# Mutating a nanobody against a Brucella DUF2285 protein

The starting design is a 121-residue nanobody whose three binding loops, CDR1, CDR2 and CDR3, rest against helices of a DUF2285 domain-containing protein from Brucella. The structures and binding outcomes here are computational estimates, and none has been measured.

Target, possibly one domain of the protein: MNTVPAFEESPPFVDAITSYDLQHRITYLRLLDAQDDGADWREAVKIILGLDAASDPDFAKRVHDNHLARAEWMTKIGWRYLLEGRYAH

Starting nanobody: QVQLQESGGGLVQAGGSLRLSCTYSGQIFRSTAIGWFRQAPGKERETVATIIVRLGPTQYADAVKGRFTISRDNAKDTVYLEMNSLKPEDTAVYYCASGNFLLSGGEPDNWGQGTQVTVSS

Here is the predicted structure of the unmutated complex.
């Protein structure tokens, strides 16, 4: 919780593991766990990313959904690249 | 965290089949991988097959593609390795192991005790 890395509105969506992905692996893990636990996205984005959805709900939702979508790509595709050591440069 | 127990090893003739079981316990995340590995005498341990336990995607070493199948039964907390068309070079101690690919990049951090598979000609 105390070590949320600086984040962008969206991770790069490329077919490779990026340096951004490597820096945000814990964020991805926590978003996946929150989804599995049935957490409300507003609570998840506040706890995991420190964003207050009440202040700017459209922005907070985009940040949440973009990072969760990238996390899901990691579980389907990116995990193979991580096992192989294949990273973008 | 994740504890693993292999079973099902034994002696089988070339061309035969065998199914290994890996029973696991502990917390399983979407990023948890369980894999089968093998080590023959005098050789380095090598990856055989990997599965993302909760989601199902699999990956196989080239040497076993089309002959081996990794699968899961979530009701029994078990991962299987079905080995068909066995060859003498498949003789090894087979291990199951787990890791979290988001944390460790897929390097296993928990290992089973191993089960011997011996394929005779």

Residues are numbered sequentially along each chain, not by an antibody scheme. CDR1 faces the target's acidic Asp33 and Asp36. CDR2 lies along the target's Trp79 and Arg80, and CDR3 covers a largely nonpolar patch that includes the target's Leu29 and Met74. Each round mutates the best nanobody design so far and is compared with it.

## The polar edges and nonpolar center

Round 1. What comes of changing serine 31 to aspartate in CDR1 and threonine 58 to isoleucine in CDR2?

Result: The variant ranks lower and is dropped. Ser31 only grazes the target's Leu29, while Thr58 hydrogen bonds through its backbone to the target's Arg80. The variant has no reliable pose, but an added negative charge may sit poorly near the target's aspartates.

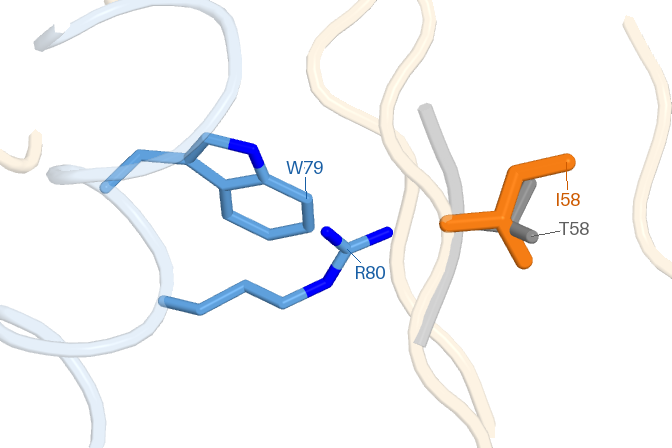
Threonine 58 to isoleucine, overlaid on the earlier pose near Trp79 and Arg80, with the old side chain gray, the new one orange and target residues blue. In every panel, a dashed line is a polar contact in that particular model; the discussion ignores those that don't recur across predictions.

Round 2. How about isoleucine 52 to proline with arginine 54 to glycine, both in CDR2?

Result: Predicted binding is worse, so neither stays. Ile52 packs against the target's Trp79, and Arg54 forms a salt bridge with its Asp36. Glycine cannot make that bridge and proline constrains the backbone, so either could explain why the model cannot place this variant confidently.

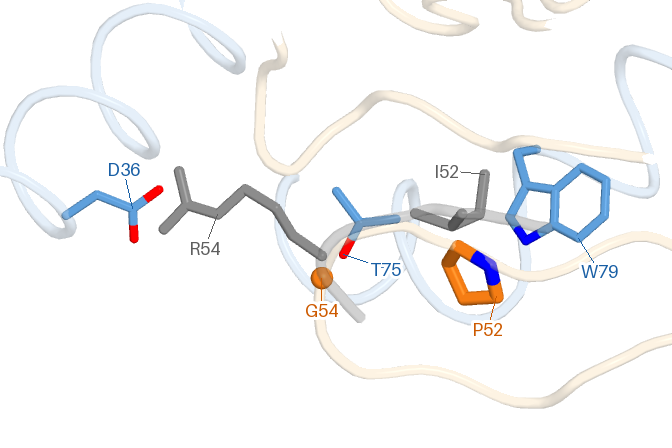
Isoleucine 52 to proline and arginine 54 to glycine, with target Asp36, Thr75 and Trp79.

Round 3. What about glutamine 59 to serine in CDR2 and leucine 102 to tyrosine in CDR3?

Result: The calculation disfavors the pair, which is discarded. Gln59 lies against the target's Trp79 and Arg80 and hydrogen bonds to Glu84, a long reach for serine. Leu102 touches the target's Leu29 and Met74, where tyrosine may be too bulky. No dependable pose tests either idea.

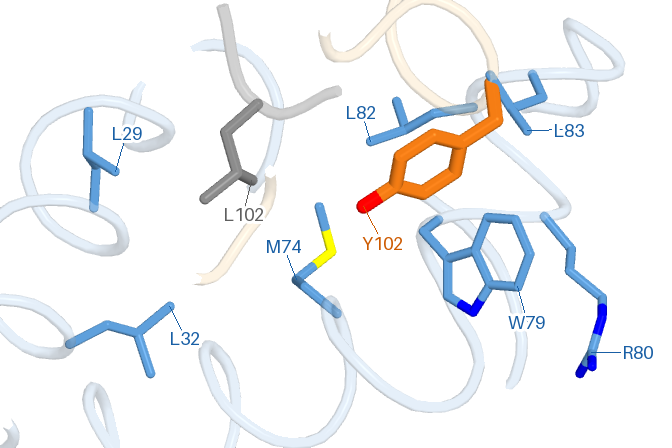
Leucine 102 to tyrosine, overlaid on the earlier pose near target Leu29 and Met74.

Round 4. How does isoleucine 52 to valine fare with phenylalanine 101 to glutamate in CDR3?

Result: It is predicted to bind more weakly, and the start remains best. Phe101 nestles against the target's Met74, Thr75 and Trp79. The new pose is uncertain, but a charge could be costly in such greasy surroundings, and valine offers Trp79 less surface.

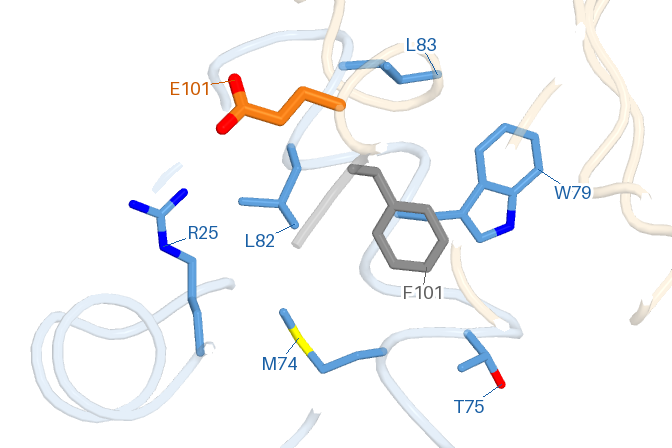
Phenylalanine 101 to glutamate, overlaid on the earlier pose near target Met74, Thr75 and Trp79.

Round 5. What follows from arginine 30 to tyrosine in CDR1 and glycine 105 to leucine in CDR3?

Result: This design ranks lower and is set aside. Arg30 hydrogen bonds to the target's Gln35 and pairs with its Asp36, whereas Gly105 barely reaches the target. Losing the charge pair is a plausible cause, though there is no trustworthy pose to check.

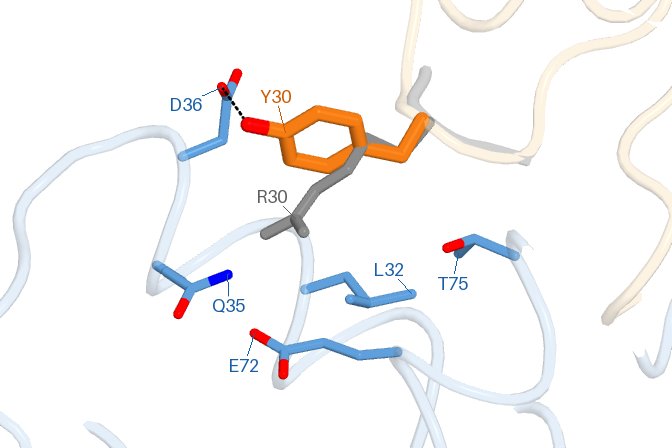
Arginine 30 to tyrosine, with target Gln35, Asp36 and Glu72.

Round 6. And phenylalanine 29 to tyrosine in CDR1 with isoleucine 52 to leucine?

Result: The pair is predicted to bind far better, and both mutations carry forward. Tyr29 only brushes the target's Asp33, which Phe29 packed against. Leu52 keeps the contact with the target's Trp79, and the nanobody's Thr50 now meets the target's Leu83. These modest shifts do not explain so large a gain, and neither mutation can be credited alone.

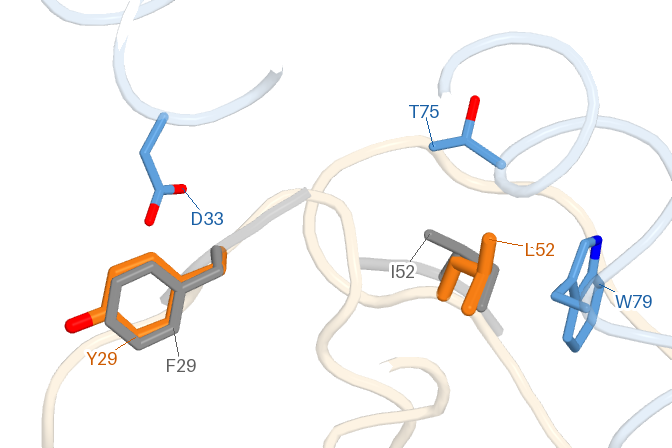
Isoleucine 52 to leucine and phenylalanine 29 to tyrosine, with target Asp33, Thr75 and Trp79.

## Around the target's Met74 and Trp79

Round 7. What happens with proline 57 to tryptophan in CDR2 and leucine 102 to tryptophan?

Result: The variant ranks far below the best design so far and is dropped. Pro57 rests on the target's Trp79, and Leu102 now sits against its Tyr28, Leu29 and Met74. The large rings may crowd these sites, but the model finds no convincing arrangement.

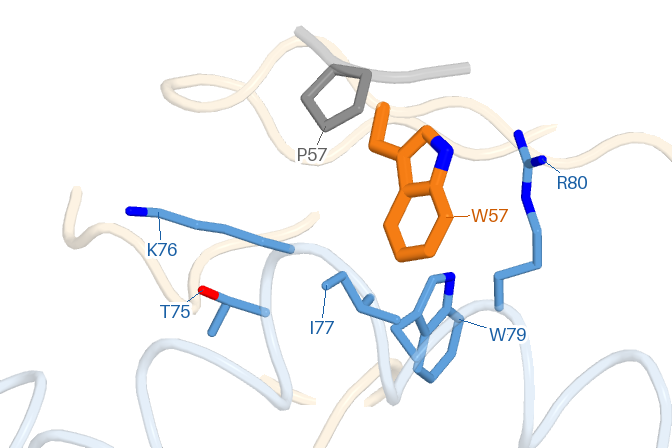
Proline 57 to tryptophan, with target Thr75, Trp79 and Arg80.

Round 8. What does glycine 106 to leucine do in CDR3?

Result: Predicted binding is about the same, so glycine stays. Gly106 skims the target's Leu83, while leucine packs against its Leu82. An extra nonpolar contact does not automatically improve a design.

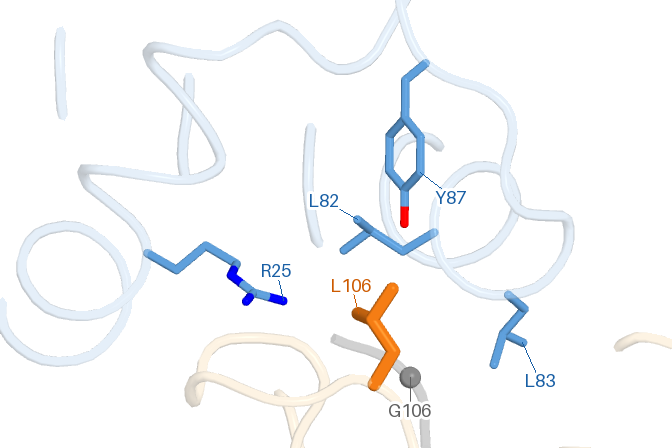
Glycine 106 to leucine, with target Leu82 and Leu83.

Round 9. How about leucine 52 to valine with leucine 103 to phenylalanine in CDR3?

Result: The calculation strongly disfavors them, and both leucines remain. Leu52 contacts the target's Trp79, and Leu103 its Leu29. Both replacements are still nonpolar, yet the pose becomes unreliable, suggesting that shape matters too.

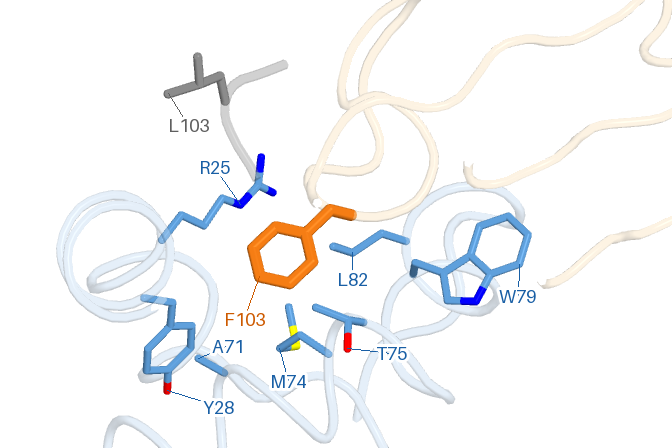
Leucine 103 to phenylalanine, overlaid on the earlier pose near target Tyr28, Met74 and Trp79.

Round 10. What comes of glutamine 59 to aspartate with phenylalanine 101 to tryptophan?

Result: The pair is predicted to bind much more weakly and is not kept. Gln59 hydrogen bonds to the target's Glu84, which could repel aspartate. Tryptophan enlarges the ring that sat against the target's Met74, Thr75 and Trp79. The pose is unresolved, and this round cannot separate the two effects.

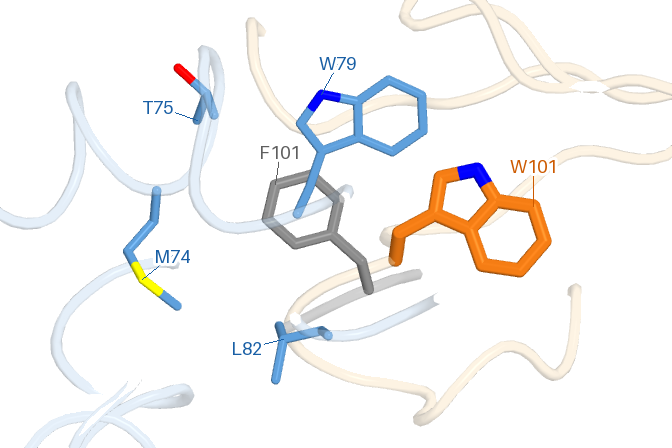
Phenylalanine 101 to tryptophan, with target Met74, Thr75 and Trp79.

## CDR1 and the CDR3 tip

Round 11. What does tyrosine 29 to lysine do alone?

Result: It ranks far lower, so tyrosine stays. Tyr29 only lightly touches the target's Asp33, and lysine might seem a natural partner for that acid. Yet no credible pose emerges. The contacts do not explain this, though the ring may help shape the loop.

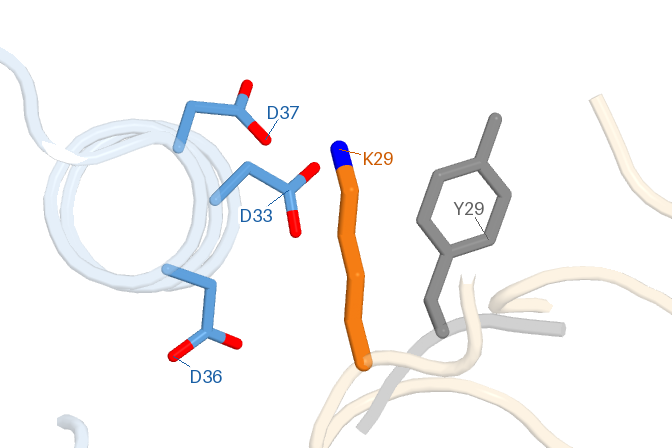
Tyrosine 29 to lysine, with target Asp33, Asp36 and Asp37.

Round 12. And phenylalanine 101 to leucine alone?

Result: Predicted binding is far worse, and the mutation is discarded. Leucine is nonpolar like the ring it replaces beside the target's Met74, Thr75 and Trp79, but the placement becomes uncertain. This position may need a large aromatic side chain.

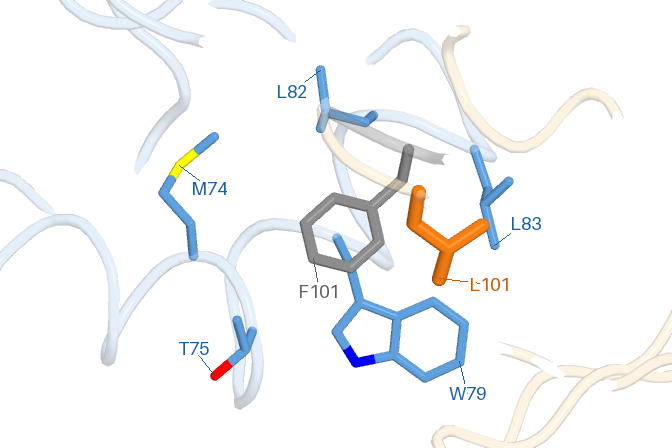
Phenylalanine 101 to leucine, with target Met74, Thr75 and Trp79.

Round 13. How does leucine 52 to isoleucine fare with phenylalanine 101 to valine?

Result: The design ranks much lower and is dropped. Both original residues touch the target's Trp79, and the variant cannot be placed reliably. Losing the ring at 101 could suffice, although undoing one of the round 6 mutations may also contribute.

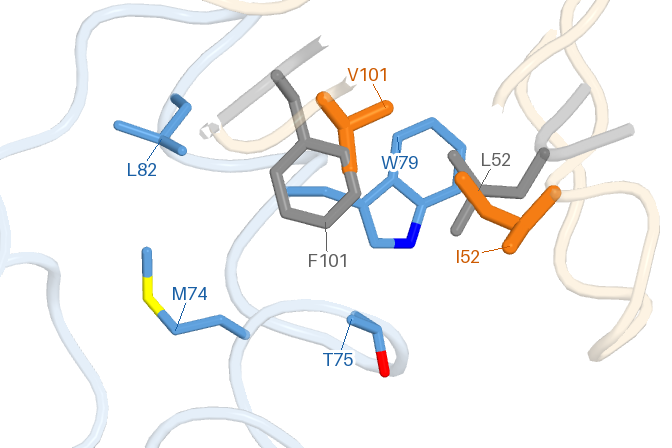
Phenylalanine 101 to valine and leucine 52 to isoleucine, with target Met74, Thr75 and Trp79.

Round 14. What about phenylalanine 101 to methionine with leucine 102 to isoleucine?

Result: These are strongly disfavored by the calculation, and neither stays. Both original residues meet the target's Met74. Methionine lacks a ring and isoleucine branches closer to the backbone, so either might disturb the loop, but no firm pose shows how.

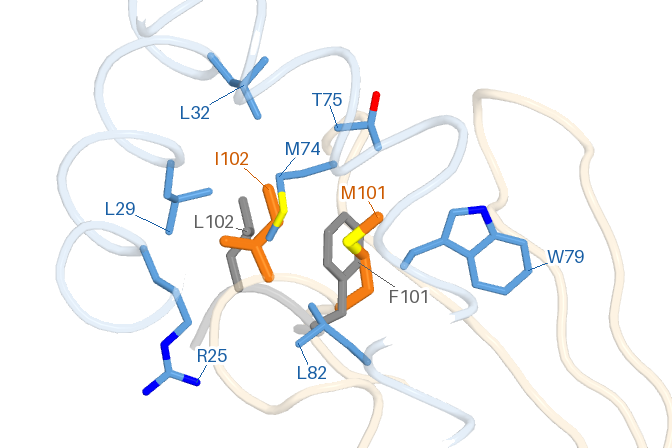
Leucine 102 to isoleucine and phenylalanine 101 to methionine, with target Leu29, Met74 and Trp79.

Round 15. What does phenylalanine 101 to tryptophan do alone?

Result: It is predicted to bind more tightly and becomes the best design so far. Unlike Phe101, which lay against the target's Met74, Thr75 and Trp79, Trp101 holds no steady contact with the target. Instead, the nanobody's Tyr29 gains packing against the target's Asp36 and Asp37 and a hydrogen bond to Asp37. The nanobody's Thr50 leaves the target's Trp79 and Leu83, and its Arg30 loses a hydrogen bond to the backbone of target Leu32.

The benefit therefore seems indirect, perhaps through a reshaped CDR3 that reseats the nanobody. It also points to Asp59 as the liability in round 10, which differed only by that mutation.

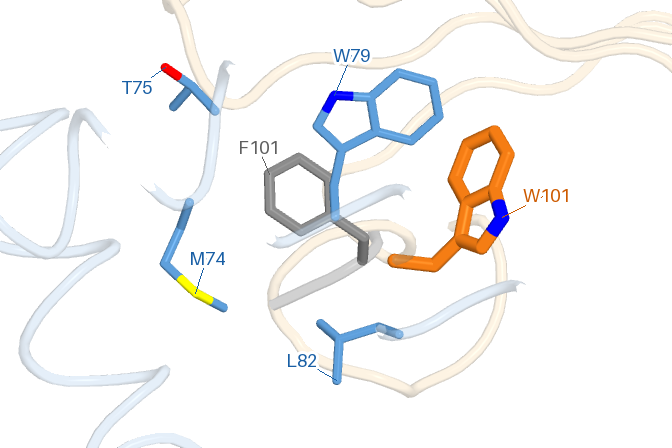
Phenylalanine 101 to tryptophan, with target Met74, Thr75, Trp79 and Leu82.

## The CDR3 flanks and the acidic patch

Round 16. What follows from asparagine 100 to aspartate and glycine 105 to tyrosine, both in CDR3?

Result: The variant is predicted to bind far worse and is set aside. Asn100 lies against the target's Leu29, and Gly105 grazes its Arg25. With the pose in doubt, a charge beside leucine and a loss of glycine's flexibility are both possible causes.

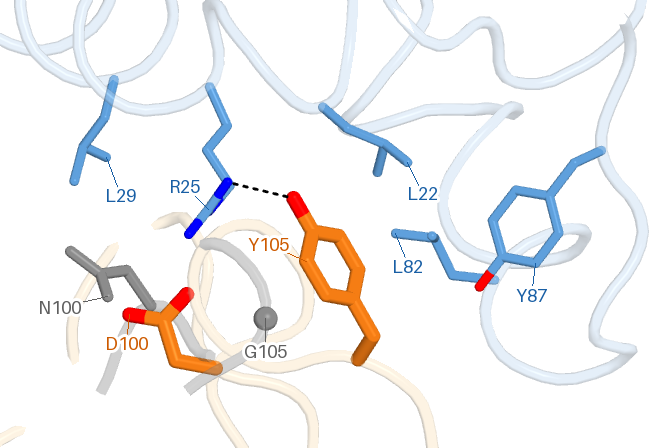
Glycine 105 to tyrosine and asparagine 100 to aspartate, with target Arg25 and Leu29.

Round 17. How about tyrosine 29 to isoleucine with arginine 30 to lysine?

Result: The pair ranks far lower, so neither is kept. Tyr29 hydrogen bonds to the target's Asp37, while Arg30 bonds to its Gln35 and forms salt bridges with Asp36 and Glu72. No reliable pose remains. Isoleucine lacks the hydroxyl, and lysine keeps the charge but may not match arginine's broad hydrogen-bonding group.

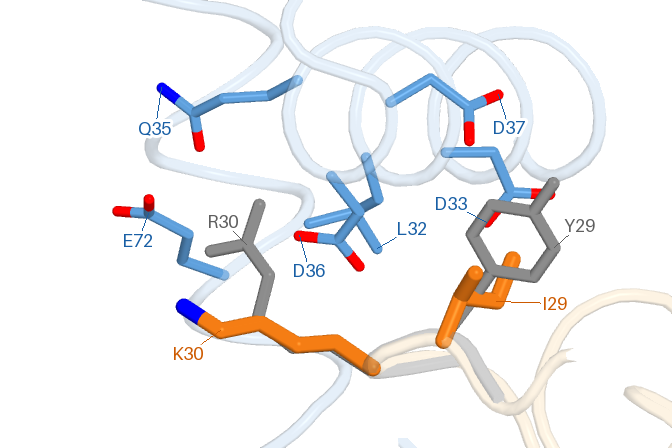
Arginine 30 to lysine and tyrosine 29 to isoleucine, overlaid on the earlier pose near target Asp36, Asp37 and Glu72.

Round 18. What does leucine 103 to valine do?

Result: Predicted binding is much weaker, and leucine stays. Leu103 now packs against the target's Met74, and the valine variant has no settled pose. With the larger phenylalanine also disfavored as part of round 9, leucine's particular length and shape may suit this site.

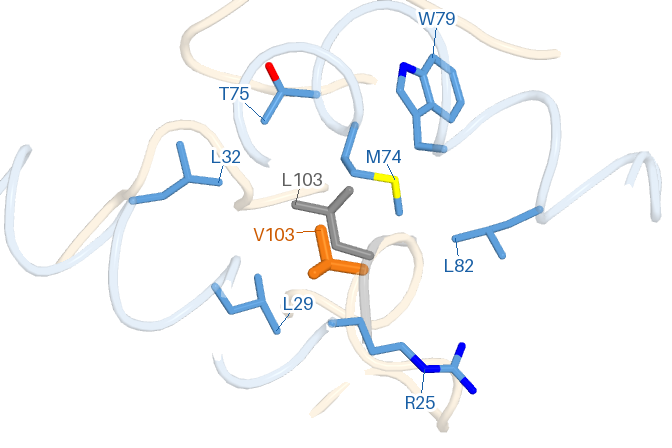
Leucine 103 to valine, overlaid on the earlier pose near target Leu29, Met74 and Trp79.

Round 19. What comes of tyrosine 29 to phenylalanine with leucine 102 to phenylalanine?

Result: The calculation strongly disfavors the pair, and it is dropped. Position 29 loses the hydroxyl that can bond to the target's Asp37. Leu102, which now lies against the target's Trp79 and Leu83, gives way to a bulkier ring. Either could account for the uncertain pose.

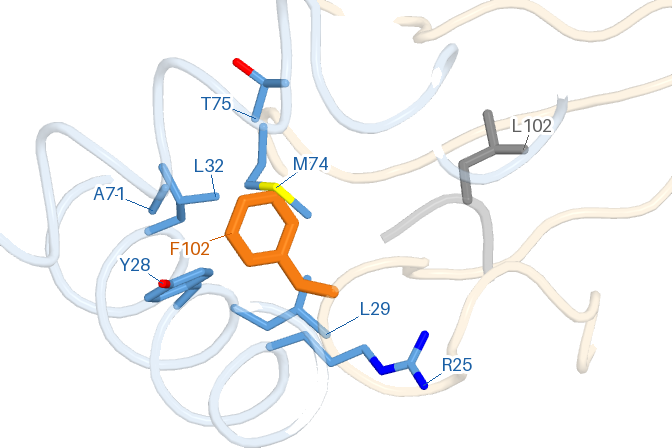
Leucine 102 to phenylalanine, with target Tyr28, Leu29 and Met74.

## What this target wants

The best design overall comes from round 15 and carries phenylalanine 29 to tyrosine, isoleucine 52 to leucine and phenylalanine 101 to tryptophan. It ranks far above the start, with a moderately confident predicted interface.

Final nanobody: QVQLQESGGGLVQAGGSLRLSCTYSGQIYRSTAIGWFRQAPGKERETVATILVRLGPTQYADAVKGRFTISRDNAKDTVYLEMNSLKPEDTAVYYCASGNWLLSGGEPDNWGQGTQVTVSS

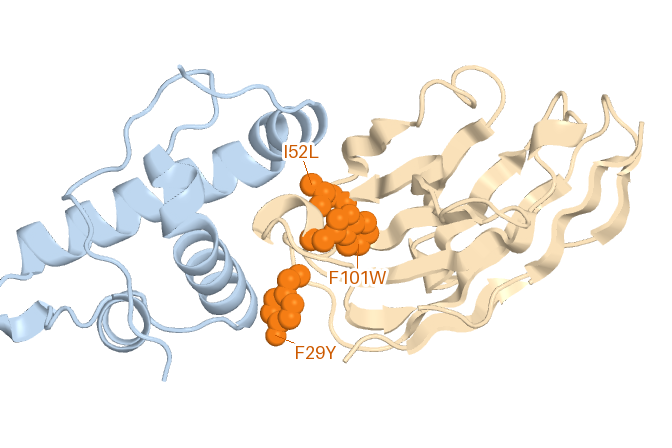
The final complex, with the target pale blue, the nanobody pale orange and side chains that differ from the start as orange spheres.

At the target's acidic patch, the predictions favor hydrogen-bond donors and well-placed positive charge: the nanobody's Tyr29 toward Asp37, Ser31 toward Asp33, and Arg30 and Arg54 toward Asp36. Along the target's Trp79 and Arg80, they favor nonpolar Leu52 and Pro57, backed by a long, neutral Gln59. In CDR3, they favor leucines at 102 and 103 against the target's Trp79, Leu83 and Met74, and a large aromatic at 101, preferably tryptophan, even without a steady contact of its own.

The predictions argue against lysine at 29, aspartate at 59, leucine at 101 and valine at 103. Replacing either arginine, putting a ring at 102 or 103, or adding bulk at 105 also looks unfavorable, though that evidence comes only from paired mutations.